The target is the tRNA-binding domain of the phenylalanine--tRNA ligase beta subunit from Bifidobacterium longum.

Target sequence: SQVTGPIVVGYVVDATPEPQKNGKTINWCHVDCGDEWNETDEDGNKVPRGIICGAPNMKAGEKVVVTLPGAVLPGDFKIEPRKTYGHISNGMCASERELGLGDNHNGIILLRQYGFSEAEYE

Starting nanobody, numbered sequentially along the chain: QVQLVESGGGLVQPRGSLRLSCAASGFTFSNYDMSWYRQAPGKEREMVSTIYPTGFTTNYSDSVKGRFTISRDNAKNTVYLHMNSLKPEDTAVYYCNADGEEDSPWGQGTQVTVSS

All structures and binding outcomes here are computed predictions, and none has been measured in an experiment.

The binder's Asn31, in CDR1, rests against target Arg82 and hydrogen-bonds to it through its own backbone. Should N31W be considered a downgrade from the starting design?

Result: No, it is a predicted upgrade and becomes the parent, the design on which edits are made. Trp31 keeps the Arg82 contacts, adds a hydrogen bond to target Glu80, and lies against Glu80 and Lys83. The indole probably suits this patch by combining a broad surface with a hydrogen-bond donor.

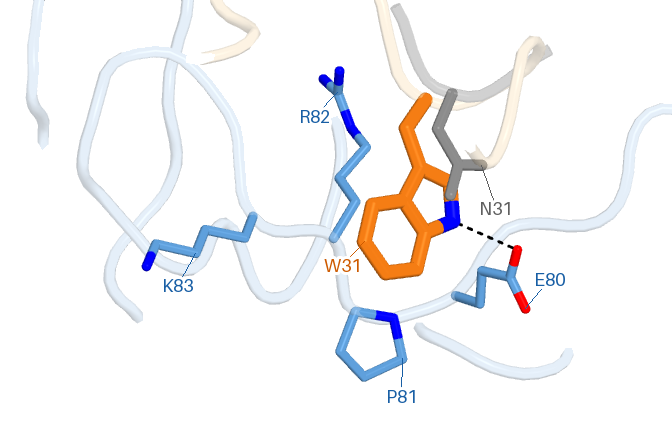
N31W, with the old side chain in gray, the new one in orange, and target Glu80, Arg82 and Lys83 in blue. In every panel, a dashed line is a polar contact in that particular model; the text counts only contacts that most of the models share.

In CDR3, the binder's Gly100 forms a backbone-to-backbone hydrogen bond with target Tyr85. Suppose G100Y is introduced: what happens to binding?

Result: It is predicted to weaken sharply, with no reliable placement on the target. The backbone pairing may depend on glycine's small size or flexibility.

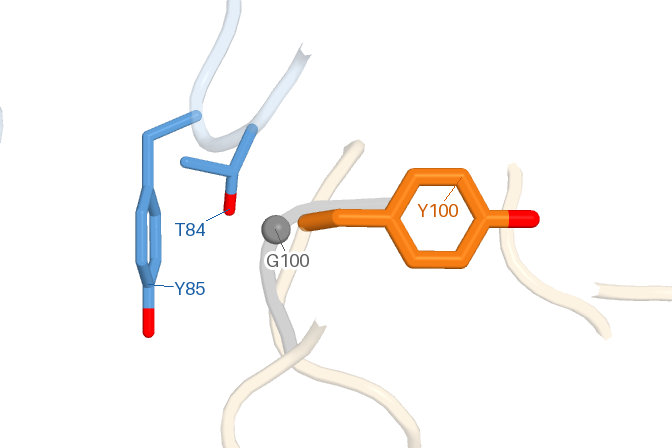
G100Y beside target Thr84 and Tyr85.

The binder's Trp31 covers target Glu80, Arg82 and Lys83, while its Pro53, in CDR2, leans on target Phe77. Does W31F/P53V make a stronger binder, a weaker one, or neither?

Result: A much weaker one, as modelled. Phe31 loses the Glu80 hydrogen bond and the Lys83 contact, while Val53 touches Phe77 and Arg82. The binder's Tyr37 also loses its hydrogen bond to target Asn22. Either edit could be responsible.

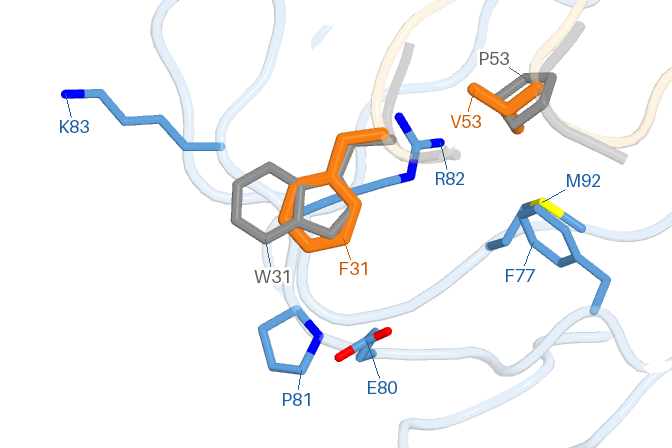
W31F/P53V near target Phe77, Glu80, Arg82 and Lys83.

The binder's Asp99, in CDR3, forms a salt bridge with target Lys24, hydrogen-bonds to Asn22 and sits against Tyr85. Would one expect D99W to bind less well than the parent?

Result: Yes, far weaker binding is expected, and no dependable complex emerges. A bulky, neutral ring probably fits poorly where a small acid meets polar partners.

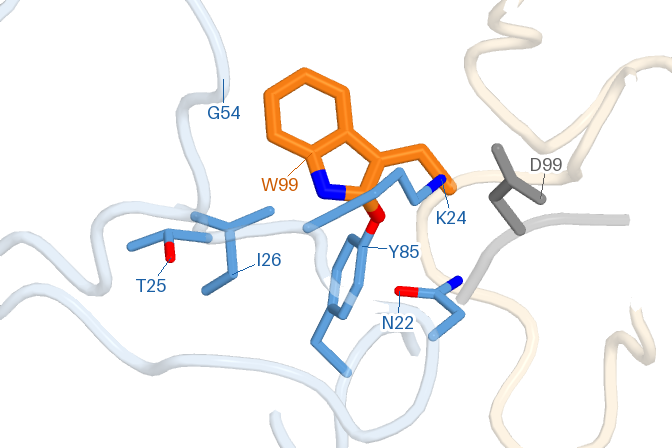
D99W among target Asn22, Lys24 and Tyr85.

The binder's Trp31 donates a hydrogen bond to target Glu80. Does W31E cost anything in binding?

Result: Yes, the predicted loss is large, and the binder's position becomes uncertain. Although target Arg82 and Lys83 offer positive charge, glutamate lacks the ring's surface and may repel Glu80.

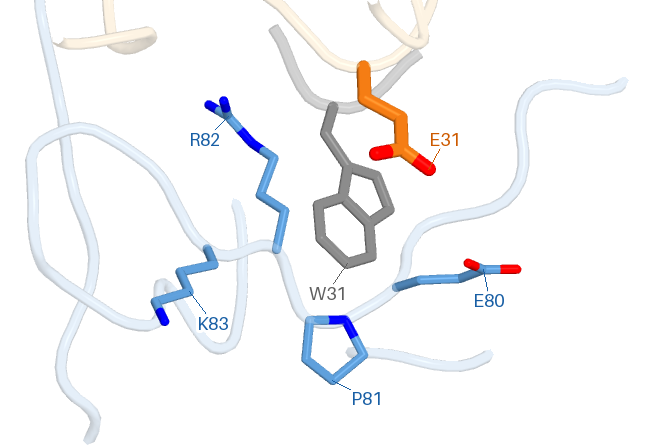
W31E beside target Glu80, Arg82 and Lys83.

The binder's Phe56, in CDR2, lies against target Arg97 and Glu98, and its Asp99 pairs with target Lys24. With F56D/D99Q, does binding go down?

Result: Yes, predicted binding drops steeply, leaving no trustworthy contacts to read. An acid near Glu98 and a lost charge near Lys24 could both hurt, but this trial cannot separate them.

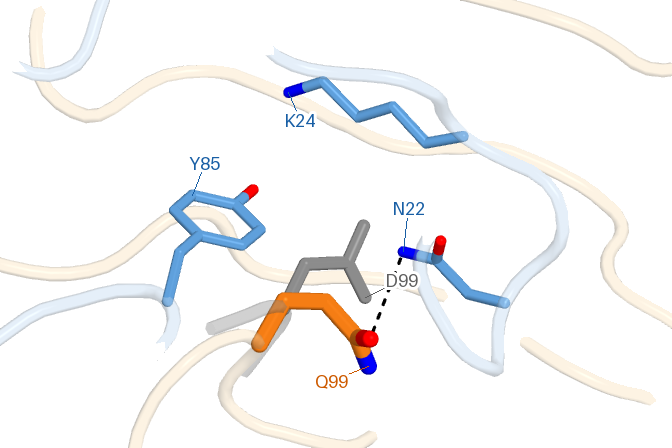
The D99Q edit with target Asn22, Lys24 and Tyr85.

In CDR1, the binder's Asp33 forms a salt bridge with target Lys24 and both touches and hydrogen-bonds to Tyr85. Should D33W be considered a downgrade from the parent?

Result: Yes, a severe predicted downgrade, with no settled binding geometry. The likely reason is that it removes a partner for Lys24 while crowding a polar site.

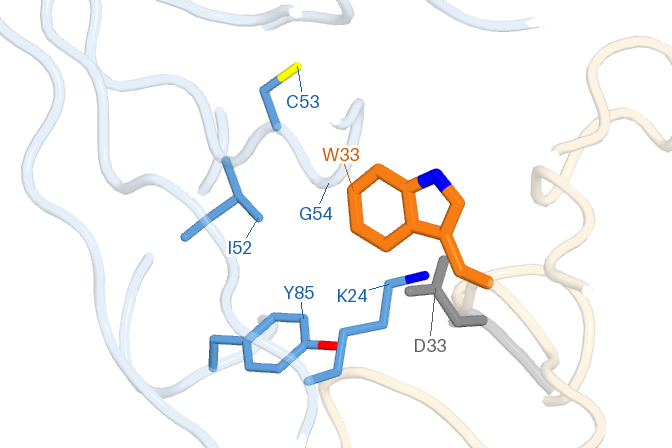
D33W near target Lys24, Gly54 and Tyr85.

Suppose D99S shortens the binder side chain that meets target Asn22, Lys24 and Tyr85. What happens to binding?

Result: It is expected to weaken greatly, and the complex cannot be modelled with confidence. Serine is small and can hydrogen-bond, so those traits alone seem insufficient here.

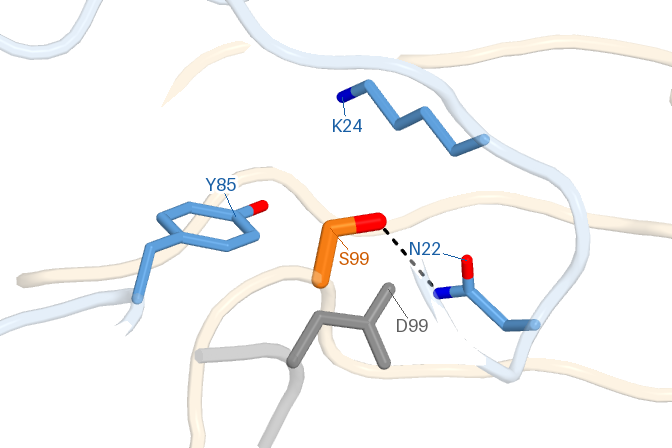
D99S with target Asn22, Lys24 and Tyr85.

In CDR2, the binder's Thr54 nestles against target Phe77, Met92 and Glu98, hydrogen-bonding to the last, while its Thr57 only grazes target Ser95 and Glu98. Is T54Y/T57Y stronger, weaker or unchanged?

Result: Far weaker in the prediction, with no convincing docked arrangement. Tyrosine may be too large for the space Thr54 fills, though neither edit is tested alone.

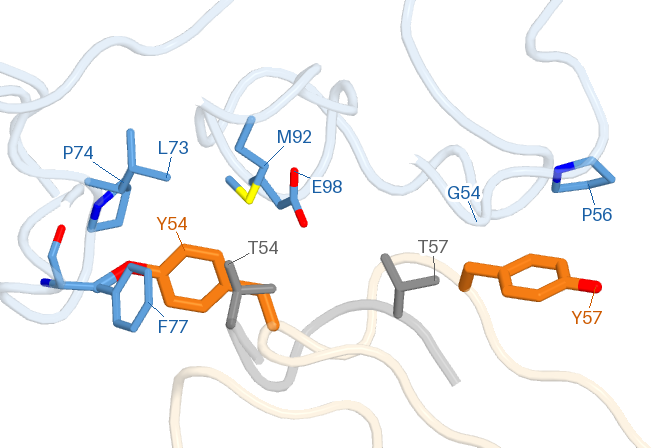
T54Y/T57Y near target Phe77, Met92 and Glu98.

The binder's Trp31 spreads across target Glu80, Arg82 and Lys83. Would one anticipate W31D binding less well than the parent?

Result: Yes, much weaker binding is predicted. Asp31 keeps only the backbone hydrogen bond to Arg82, which suggests that the side-chain contacts supply much of this position's value.

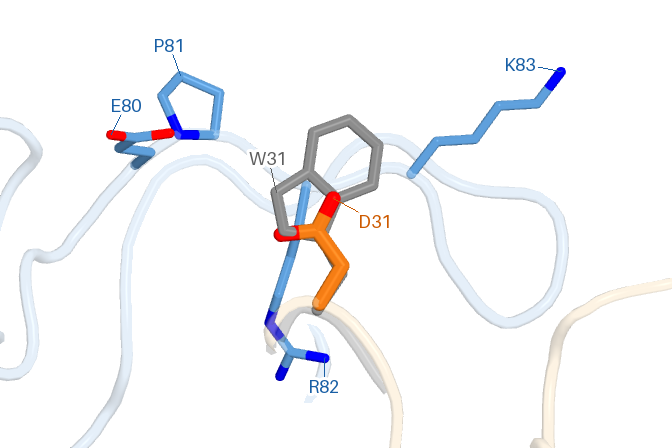
W31D beside target Glu80, Arg82 and Lys83.

The binder's Thr57 makes only glancing contact with target Ser95 and Glu98. Does T57G cost any binding?

Result: Yes, the computed cost is large. Gly57 has no lasting target contact, and the binder's Tyr52 no longer rests on target Gly54. The threonine's own contacts hardly explain this, but glycine may loosen CDR2.

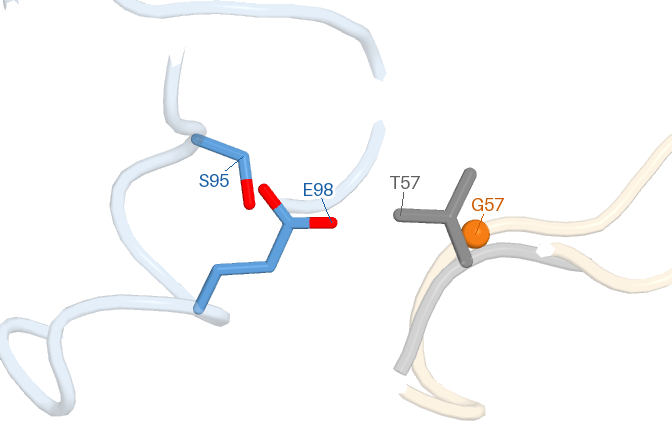
T57G with target Ser95 and Glu98.

If D99I replaces the binder's acid beside target Asn22, Lys24 and Tyr85, does binding go down?

Result: Yes, it is predicted to fall a long way, and the binder finds no clear seat. Isoleucine's side chain offers neither charge nor hydrogen bonding, which this site appears to need.

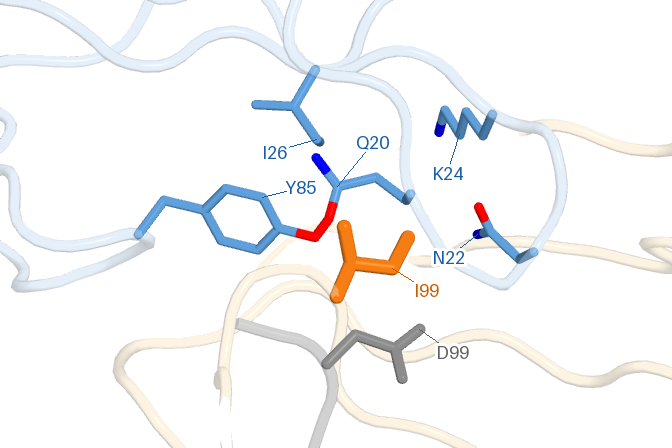
D99I among target Asn22, Lys24 and Tyr85.

D99E lengthens the binder's Asp99, the salt-bridge partner of target Lys24, by one carbon. Should it be considered a downgrade from the parent?

Result: Yes, a large predicted downgrade. Glu99 still hydrogen-bonds to target Asn22 and touches both Asn22 and Tyr85, but it loses Lys24. Together with the other replacements here, this suggests that reach matters as well as charge.

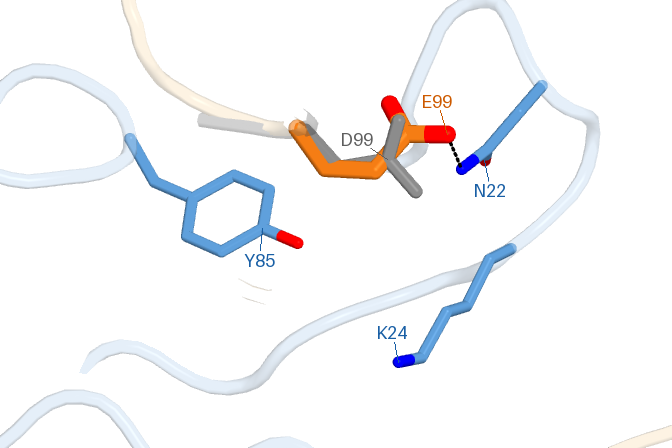
D99E with target Asn22, Lys24 and Tyr85.

The binder's Tyr32, in CDR1, hydrogen-bonds to the backbone of target Lys83 and leans on Thr84. Suppose Y32H is introduced: what happens to binding?

Result: It is predicted to improve, and this variant becomes the parent. His32 stays against Thr84 and hydrogen-bonds to it instead of Lys83. The smaller ring may place a polar atom at a better distance from that threonine.

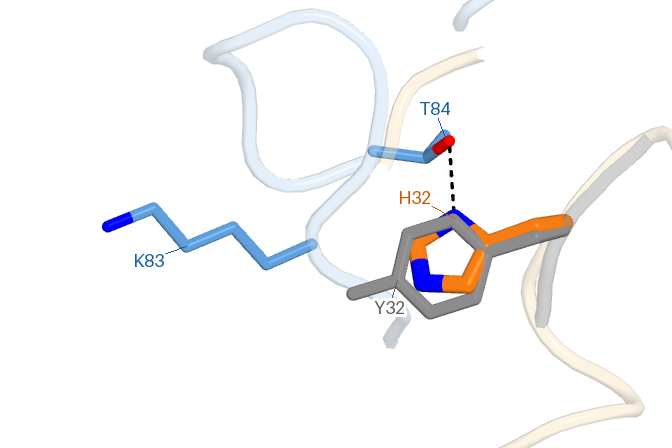
Y32H beside target Lys83 and Thr84.

In this parent, the binder's Trp31 engages target Glu80, Arg82 and Lys83. Its Phe56 touches target Pro74, Arg97 and Glu98, with a backbone hydrogen bond to Arg97. Is W31D/F56L stronger, weaker or unchanged?

Result: Much weaker, by prediction. Asp31 holds only Arg82, while Leu56 touches Arg97 and Glu98 but loses Pro74 and the hydrogen bond. W31D alone is damaging in the earlier parent, so it may be enough to explain the loss. The effect of F56L is unresolved.

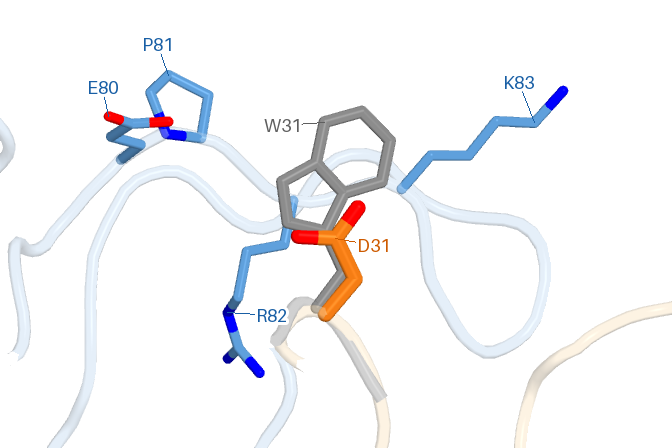
The W31D edit near target Glu80, Arg82 and Lys83.

W31R puts a positive charge in place of the binder's ring beside target Glu80, Arg82 and Lys83. Would one anticipate poorer binding than the parent's?

Result: Yes, far poorer binding is expected, with no well-defined complex. Arginine could in principle pair with Glu80, but it gives up the indole surface and may be repelled by Arg82 and Lys83.

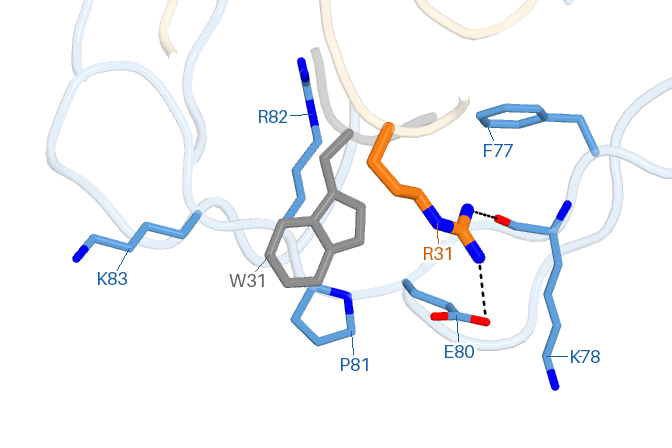
W31R with target Glu80, Arg82 and Lys83.

In CDR2, the binder's Thr50 hydrogen-bonds to target Lys24, while its Thr58 has no consistent target contact. Does T50S/T58S cost anything in binding?

Result: No, predicted binding improves, and both edits are kept. Ser50 only brushes Lys24, and Ser58 gains no stable contact. The binder's Tyr52 loses its hydrogen bond to the backbone of target Gly54, and its Phe56 loses target Pro74 and the hydrogen bond to Arg97. These contacts do not explain the gain, and neither edit can be credited alone.

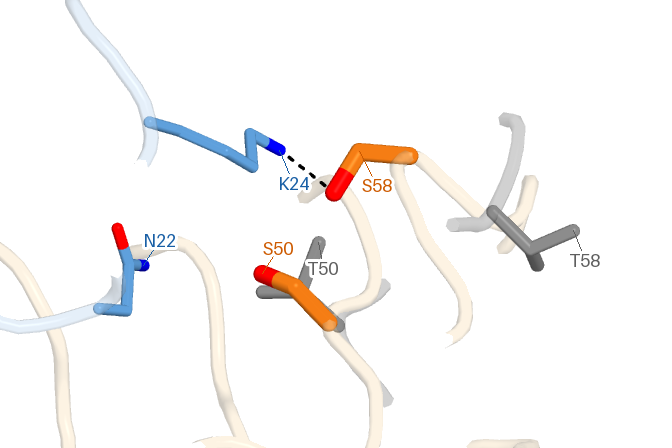
T50S/T58S with target Asn22 and Lys24.

The best design overall carries N31W/Y32H/T50S/T58S. Its interface is confidently modelled, and it is predicted to bind far better than the starting nanobody.

Final sequence: QVQLVESGGGLVQPRGSLRLSCAASGFTFSWHDMSWYRQAPGKEREMVSSIYPTGFTSNYSDSVKGRFTISRDNAKNTVYLHMNSLKPEDTAVYYCNADGEEDSPWGQGTQVTVSS

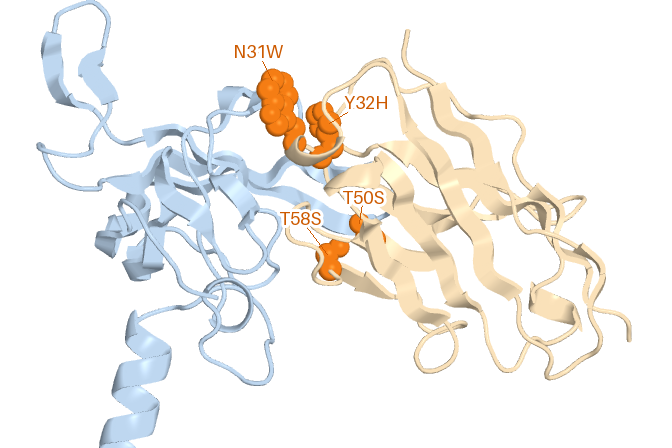
The final complex, with the target in pale blue, the binder in pale orange, and side chains that differ from the start as orange spheres.

What does this target want from a binder? In CDR1, the predictions favor tryptophan at 31 to cover target Arg82 and Lys83 and hydrogen-bond to Glu80, histidine at 32 for target Thr84, and aspartate at 33 for target Tyr85. In CDR3, they favor aspartate at 99, beside target Asn22 and Tyr85, and glycine at 100 for backbone pairing with Tyr85.

In CDR2, the favored binder keeps compact Pro53 and Thr54 against target Phe77, with Thr54 also reaching Met92 and Glu98, and aromatic Phe56 over target Arg97 and Glu98. These three positions are changed only in paired edits, so their individual needs are less certain. Serines at 50 and 58 are favored as a pair, and the binder's framework Tyr37 and Met47 rest on target Asn22.

The predictions argue against charged residues at binder position 31, large rings at 33 or 100, paired tyrosines at 54 and 57, and every tested replacement for Asp99, even glutamate. They also disfavor glycine at 57, so a residue that scarcely meets the target may still be worth keeping.